# Designing a Minibinder Against the MspA Protein: Worked Problems

The target is the MspA protein from Nocardia, and the binder is a 67-residue minibinder.

Target sequence: MTIQLTRLAASAALASAAIVAGAGQAAADPGSVAIDGNMQVLGMNVLHIDAQGTGDGPATGTYVASGRLGNMPLPVRVTGPVTCLTINGNTVSLIYPITTAEPVMMFAPDSMAIQITVTKGINGEPNRIGYGIPMPTTSFSGCQPGPTPLIFDGTIDIN

Starting binder sequence: SDYYFFFKLRIIETEDGETVAIISYYAEDEDGNIYEVNIYIYEDRVKIVIIDEEGNEYIYEFPRDNN

Predicted complex (target, then binder):
Amino acid sequence: MTIQLTRLAASAALASAAIVAGAGQAAADPGSVAIDGNMQVLGMNVLHIDAQGTGDGPATGTYVASGRLGNMPLPVRVTGPVTCLTINGNTVSLIYPITTAEPVMMFAPDSMAIQITVTKGINGEPNRIGYGIPMPTTSFSGCQPGPTPLIFDGTIDIN
Amino acid sequence: SDYYFFFKLRIIETEDGETVAIISYYAEDEDGNIYEVNIYIYEDRVKIVIIDEEGNEYIYEFPRDNN
């Protein structure tokens, strides 16, 4: 049966339409974020965050955070993949399951996750962040942005 | 209202209306002894309370230099 050859010719037209549709969907391509800086409370650095993610809902990426007291490092650190990413204008939300935690990890790797939201500042306003509490990784249904009440001193690159 | 399980961050207000951030975590020395570390961040000072396995408290307090 050679109907596939006729569809290959239509596939060339569909491939052209798919390329145009793909080009139209380039504006809806998975976005990306790169975050490097410090979450602050009362003007003091308390958590350094280095994260990057790519996706639209489902995502890939890496998250590393470590404790601070001002410029002094604290001996606490977490790492994990980024598995969810939502970008709304200057606001980005991401979820990371916790793969490692130092000094002590009280749960199986990847069983608990944290959602964070960052807001890139505009018109001279500072960047801001909201840091969620750990919840079971399976309890999340997407990652819609949350509130960002804390100052984030660093860079937020949204693409 | 704030809870981070490998270190814990809380933001509270004292009876005098002062905002305090509290960072809590466990630390381990080279001999394997475990300490509770509680860091109180005020607007003008930092207070650190270290608690050993016997419950003894070691308190350090110093002024801030605009962070």

Every complex here is a computational model, and every binding outcome is a prediction drawn from such models, not a measurement.

## F6Y/V46R

Problem: The template is the starting design. Its F6, in a loop, rests against the target's V76, R77 and V78, and its V46, on strand 4, touches the target's M44. F6Y adds a hydroxyl, while V46R puts a positive charge beside a methionine. Is the double mutant likely to gain or lose affinity for the target?

Solution: It is predicted to lose affinity, and by a wide margin, so the template stays as it is. The model offers no reliable placement for either new side chain. Charge replacing a greasy contact at position 46 may contribute, but the two mutations are not separated.

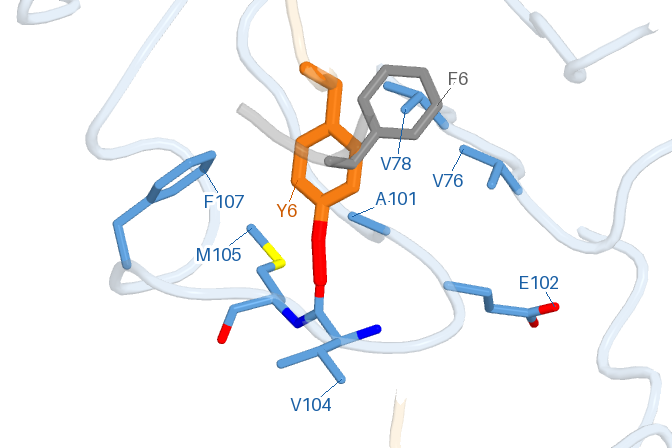
F6Y, with the old side chain in gray, the new one in orange and target residues including V76, V78 and F107 in blue. The close-ups each come from a single predicted structure, whose polar contacts are dashed; the text follows the consensus of the predictions, so the two can differ.

## E28V

Problem: E28 sits on the binder's strand 2 and has no lasting contact with the target. Does swapping this charged residue for valine cost the design affinity?

Solution: No, predicted affinity is about the same, and the template is kept. V28 now meets the target's P103, and the binder settles a little differently. One new apolar contact at this spot apparently isn't enough to matter.

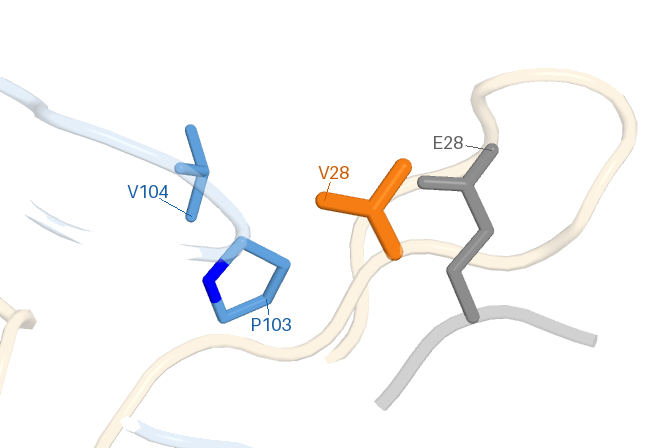
E28V beside the target's P103 and V104.

## F7Y/A27D

Problem: The binder's F7, in a loop, lies against the target's L47, G67 and V76. A27, on strand 2, has no steady contact. Does F7Y/A27D damage binding to the target?

Solution: It doesn't; binding is predicted to improve, and both mutations enter the template. Y7 hydrogen-bonds to the backbone of the target's V46 and still touches G67 and V76, while D27 only grazes P75 and P103. The new hydrogen bond is a tempting explanation, but this pair alone can't prove it.

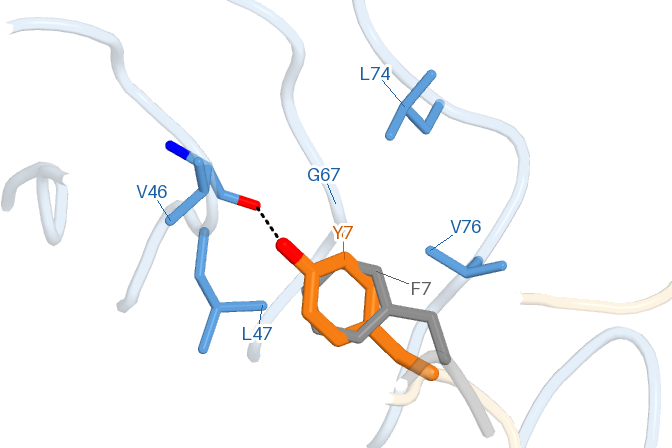
F7Y with the target's V46, L47, G67, L74 and V76.

## E43W

Problem: E43 lies in a binder loop, in marginal contact with the target's L42. What does a large aromatic side chain here do to binding strength?

Solution: Predicted binding strength is essentially unchanged, and the template stands. W43 does lie firmly against L42, with a small shift of the whole binder. The contact gained doesn't translate into a gain in the prediction.

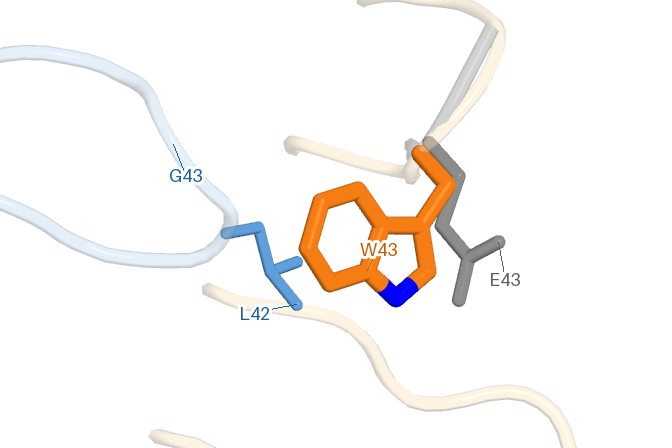
E43W with the target's L42 and G43.

## Y7F

Problem: Now the template's Y7 goes back to phenylalanine while D27 stays. Y7 hydrogen-bonds to the backbone of the target's V46 and touches G67 and V76. Is this design likely to gain or lose affinity?

Solution: Likely neither; affinity is predicted to hold, and the template keeps Y7. F7 retains V76 but loses the hydrogen bond. So that bond doesn't clearly account for the earlier gain, and D27 may have a share in it.

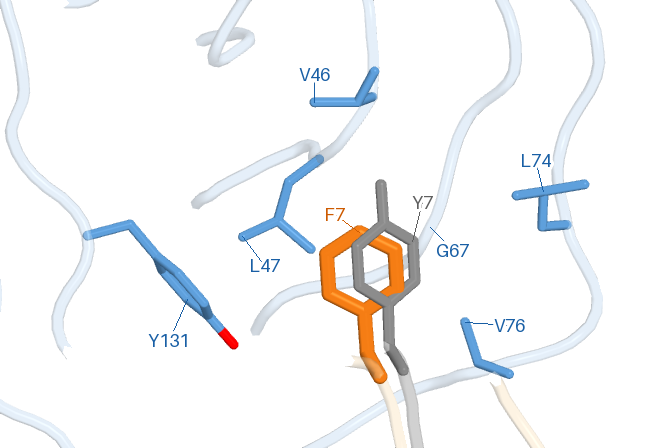
Y7F with target residues including V46, L47, G67 and V76.

## F6P

Problem: In the current template, the binder's F6 touches the target's V78 and A101. Proline gives up the aromatic ring and stiffens the loop. Does the design lose affinity?

Solution: No, it is predicted to gain affinity, and P6 joins the template. P6 sits against the target's L47, V76, R77 and V78. A likely reason is that proline's restricted backbone suits this loop while its side chain stays apolar.

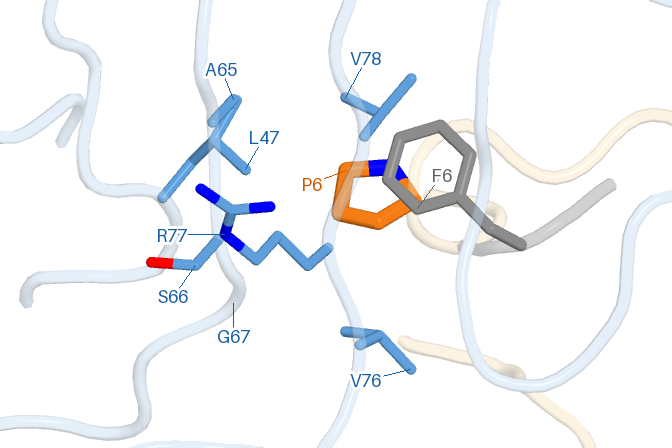
F6P with target residues including L47, G67, V76, R77 and V78.

## E43W on the P6 Template

Problem: The tryptophan returns at loop position 43, this time alongside P6. E43 still makes only slight contact with the target's L42. Does E43W damage binding now?

Solution: It doesn't; binding is predicted to stay level, and the template is unchanged. W43 again covers L42, and the binder's Y25 picks up L74, but I11 lets go of V41. Gains and losses may simply offset each other.

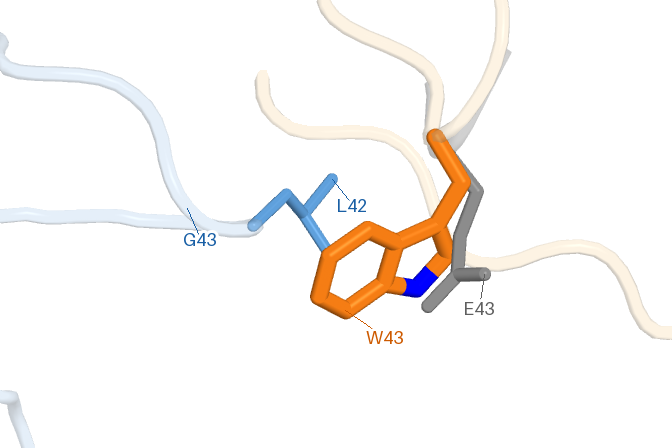
E43W, on the template carrying P6, with the target's L42 and G43.

## P6M/Y25Q

Problem: P6 touches the target's L47, V76, R77 and V78. Y25, on the binder's strand 2, lies against P75 and V76. Methionine is flexible and glutamine is polar. What is the impact on binding strength?

Solution: Binding strength is predicted to fall sharply, and the template is retained. M6 has only slight contact with V76, Q25 loses P75, and the binder's Y7 gives up V46 and G67. Flexibility at 6 and polarity at 25 could both hurt, but the pair doesn't say which dominates.

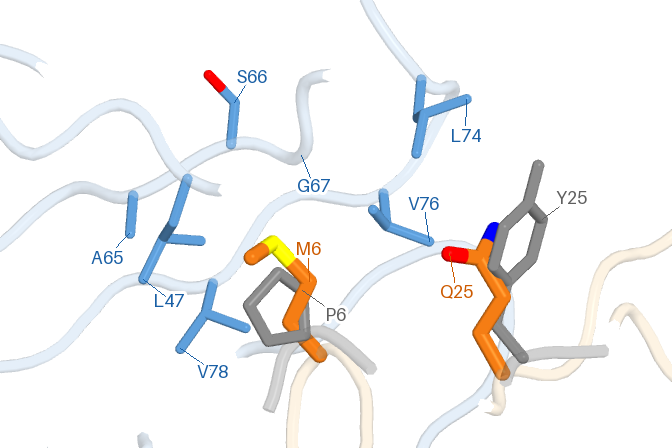
P6M/Y25Q with target residues including L47, G67, L74, V76 and V78.

## Y7H

Problem: Y7 hydrogen-bonds to the backbone of the target's V46 and rests on V46, L47 and G67. Histidine is also aromatic, but smaller and more polar. Is the design likely to gain or lose affinity?

Solution: It is predicted to lose affinity, so Y7 stays. H7 keeps the hydrogen bond and touches V76, and Y25 gains L74, yet the contacts with L47 and G67 go. Since phenylalanine is tolerated here, histidine's polarity is a plausible culprit.

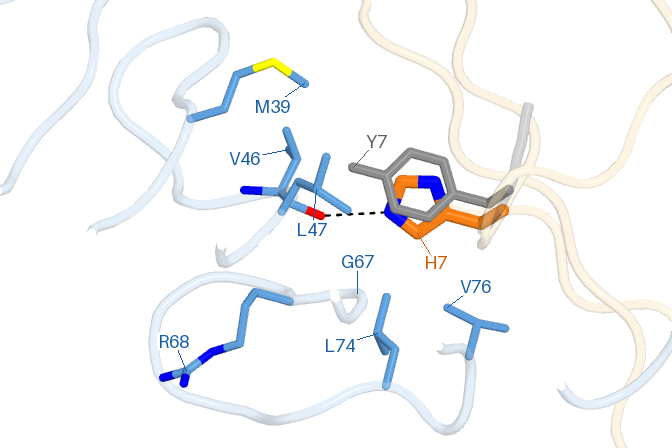
Y7H with target residues including V46, L47, G67 and V76.

## F5P

Problem: The binder's F5, in the same loop, reaches the target's I98, F107, I114 and P134. Does replacing it with a second proline lose affinity?

Solution: No, predicted affinity is about the same, and the template keeps F5. P5 merely brushes V78, I114 and Y131. So much lost contact would suggest a penalty, and the contacts don't explain why none appears.

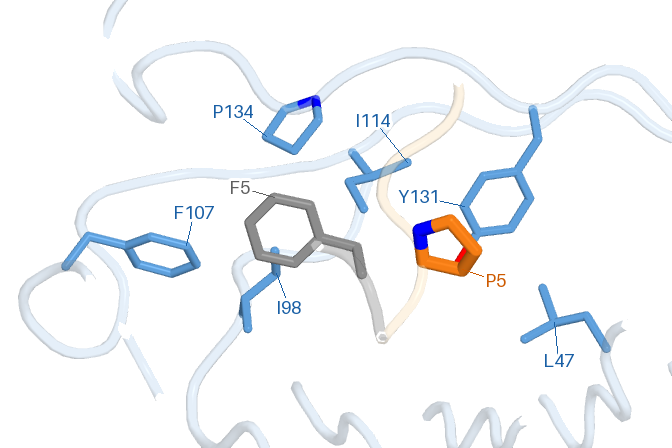
F5P with the target's L47, I98, F107, I114, Y131 and P134.

## I11L/Y42S

Problem: I11, on the binder's strand 1, touches the target's V41, and Y42, in a loop, makes slight contact with L42. Does this pair damage binding?

Solution: It doesn't; the prediction is level, and the template remains. L11 has no steady contact, S42 is as marginal as the tyrosine was, and Y25 gains L74. The V41 contact may be dispensable, or Y25 may make up for it.

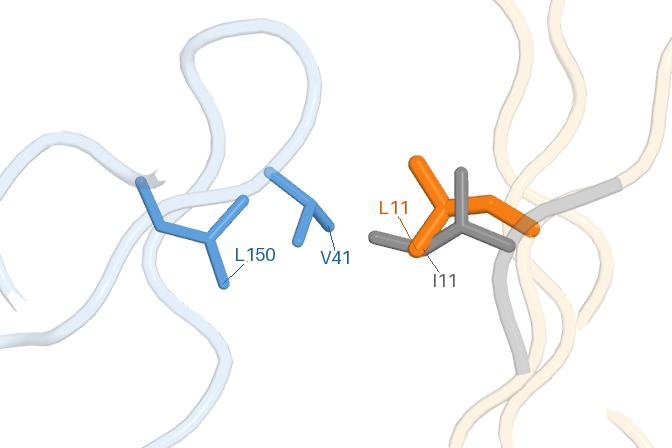
I11L with the target's V41 and L150.

## Y25W/I39M

Problem: Y25 lies against the target's P75 and V76, and I39, on the binder's strand 3, against L69 and L74. Both replacements stay largely apolar. What happens to binding strength?

Solution: It is predicted to decrease, and the template holds. W25 spans L74, P75, V76 and P103, and M39 keeps both leucines, while I11 loses V41. More contact at 25 doesn't bring better binding; tryptophan's extra bulk may be a poor fit, though I39M could share the blame.

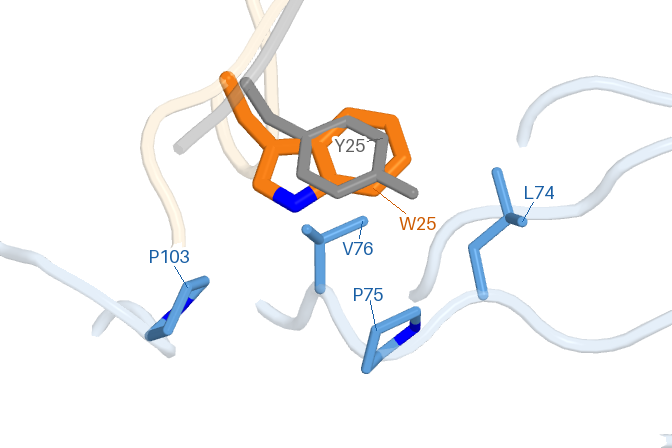
Y25W with the target's L74, P75, V76 and P103.

## Y25M

Problem: Here Y25 changes alone, to a flexible side chain without a ring. Is the design likely to gain or lose affinity?

Solution: It is predicted to lose affinity, and Y25 stays. M25 touches L74 and V76 but not P75. The binder shifts, with Y7 leaving G67 and I11 leaving V41. Losing the aromatic ring beside a proline is a reasonable explanation.

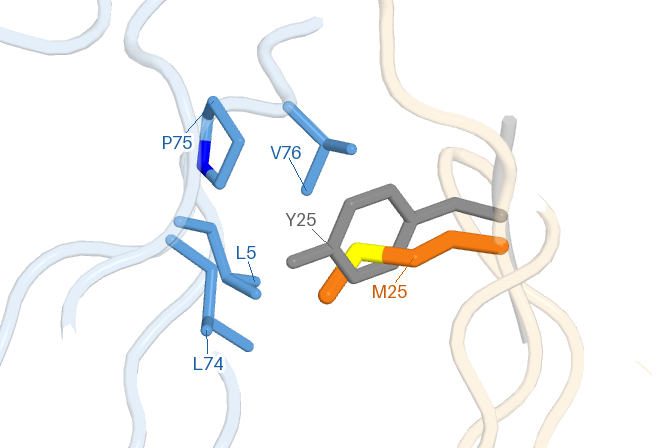
Y25M with the target's L5, L74, P75 and V76.

## P6L

Problem: Leucine replaces P6 alone, trading a rigid apolar residue for a flexible one. P6 touches the target's L47, V76, R77 and V78. Does the variant lose affinity?

Solution: Yes, a large loss is predicted, and P6 is kept. L6 swings to F107 and P134, the binder moves, and Y7 loses V46 and G67. Being greasy is evidently not enough at position 6; proline's stiffness probably matters.

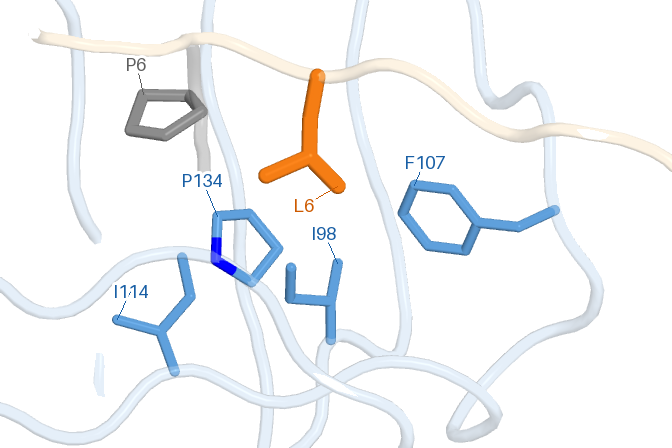
P6L with the target's I98, F107, I114 and P134, the old binder laid onto the new pose.

## A21W

Problem: The binder's small A21, on strand 2, sits against the target's V41. Does the far larger tryptophan damage binding?

Solution: It does; binding is predicted to suffer, and A21 stays. W21 reaches V41, L42, M44 and V46, but the binder shifts: Y7 leaves L47, I11 leaves V41 and T19 leaves L42. The likely problem is bulk, which gains its own contacts at its neighbors' expense.

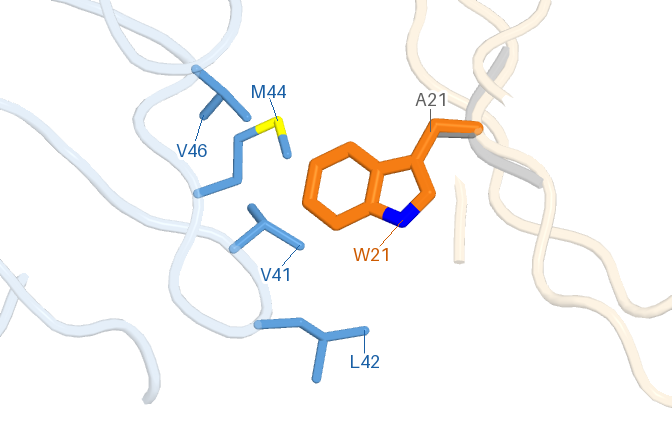
A21W with the target's V41, L42, M44 and V46, the old binder laid onto the new pose.

## P6L/Y7F

Problem: Two neighboring loop residues change together. P6 touches L47, V76, R77 and V78, and Y7 hydrogen-bonds to the backbone of the target's V46. What is the impact on binding strength?

Solution: Binding strength is predicted to drop heavily, and the template is untouched. L6 holds V76 and V78, F7 holds only V76, and the binder shifts. Y7F alone was harmless before P6 arrived and P6L alone was costly, so the leucine is the likelier cause.

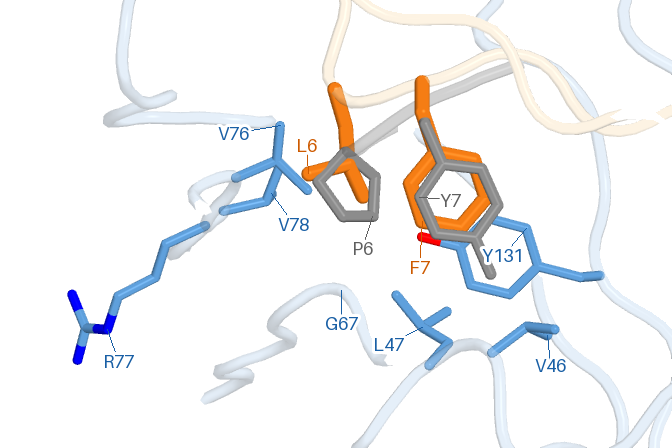
P6L/Y7F with target residues including V46, L47, G67, V76 and V78, the old binder laid onto the new pose.

## V20T

Problem: V20, on the binder's strand 2, just reaches the target's L42. Threonine is similar in size but more polar. Is affinity likely to rise or fall?

Solution: It is predicted to fall, and V20 remains. T20 makes the same slight contact with L42, so the interface doesn't explain the loss. The added polarity may matter within the binder itself, but that is a guess.

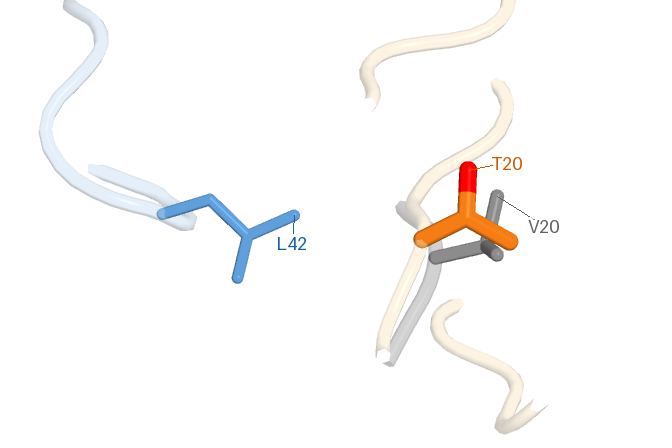
V20T with the target's L42.

## Y25T

Problem: Y25, lying against the target's P75 and V76, now becomes a small, polar threonine. Does the design lose affinity?

Solution: Yes, a large loss is predicted, and the template keeps Y25. T25 hardly meets V76, and the binder shifts: F5 finds L47 and Y131 but loses F107, and Y7 loses G67. Threonine is probably too small and polar to replace the ring.

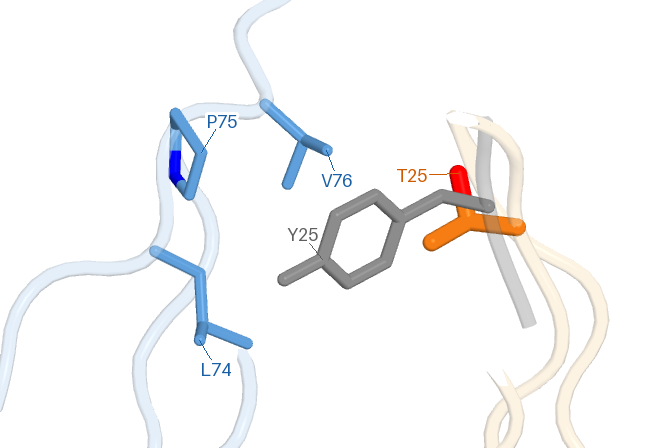
Y25T with the target's L74, P75 and V76.

## K8L

Problem: K8, on the binder's strand 1, has no steady contact with the target. Does replacing its positive charge with a greasy leucine damage binding?

Solution: It doesn't; binding is predicted to improve, and L8 enters the template. L8 lies against the target's I133. The binder shifts, so Y4 gains M106 and P6 trades L47 and V76 for I98 and F107. Exchanging charge for an apolar side chain beside an isoleucine plausibly helps.

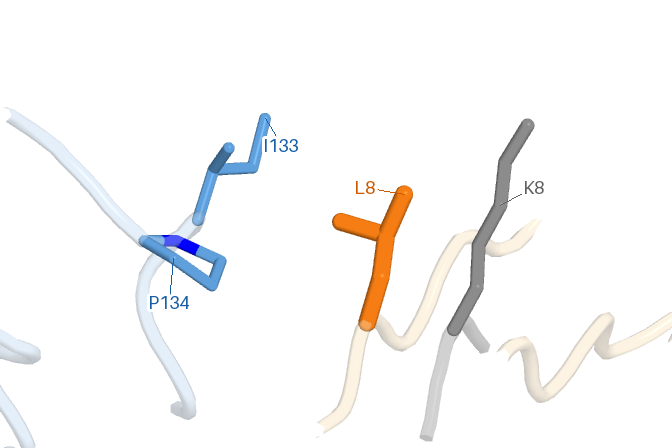
K8L with the target's I133 and P134.

## The Final Design

The best design carries F6P, F7Y, K8L and A27D, and is predicted to bind far better than the start.

Final binder sequence: SDYYFPYLLRIIETEDGETVAIISYYDEDEDGNIYEVNIYIYEDRVKIVIIDEEGNEYIYEFPRDNN

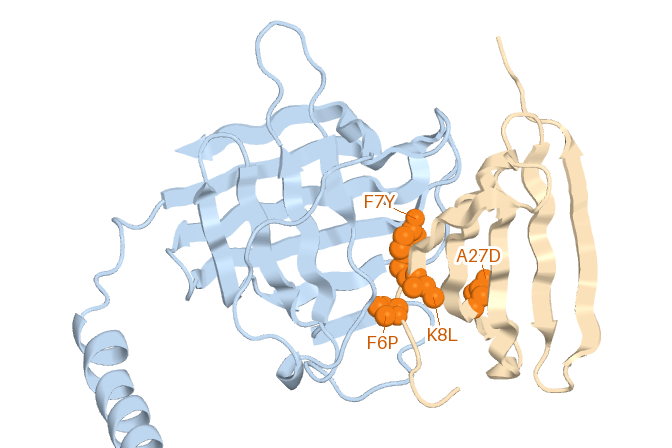
The whole final complex, with the target in pale blue, the binder in pale orange and the side chains that differ from the start as orange spheres.

## What This Target Wants from a Binder

The target presents a largely greasy surface, and the predictions favor meeting it with apolar and aromatic side chains of the right size. In the binder's first loop, position 6 favors proline: leucine is costly alone, and methionine fares badly in a pair. Position 7 favors tyrosine or phenylalanine over histidine. Position 8 favors leucine over lysine, next to the target's I133.

On strand 2, position 25 favors tyrosine against the target's P75 and V76. Methionine and threonine both weaken the prediction; tryptophan and glutamine also appear in losing pairs, where their share is unknown. Position 21 favors a small alanine over tryptophan, and position 20 prefers valine to threonine for reasons the contacts leave open. D27 arrives in a winning pair, so its own value is unsettled.

Around the target's L42 and M44, the final model relies on the binder's I41, V46 and R64, whose side chain hydrogen-bonds to the backbone of L42. Arginine at 46 is best avoided, though it was tried only alongside F6Y. Positions 5, 28 and 43 look tolerant of the changes tried. The broader lesson is that added contact is not added affinity: the tryptophans at 21, 25 and 43 all touch more of the target, and none improves the prediction.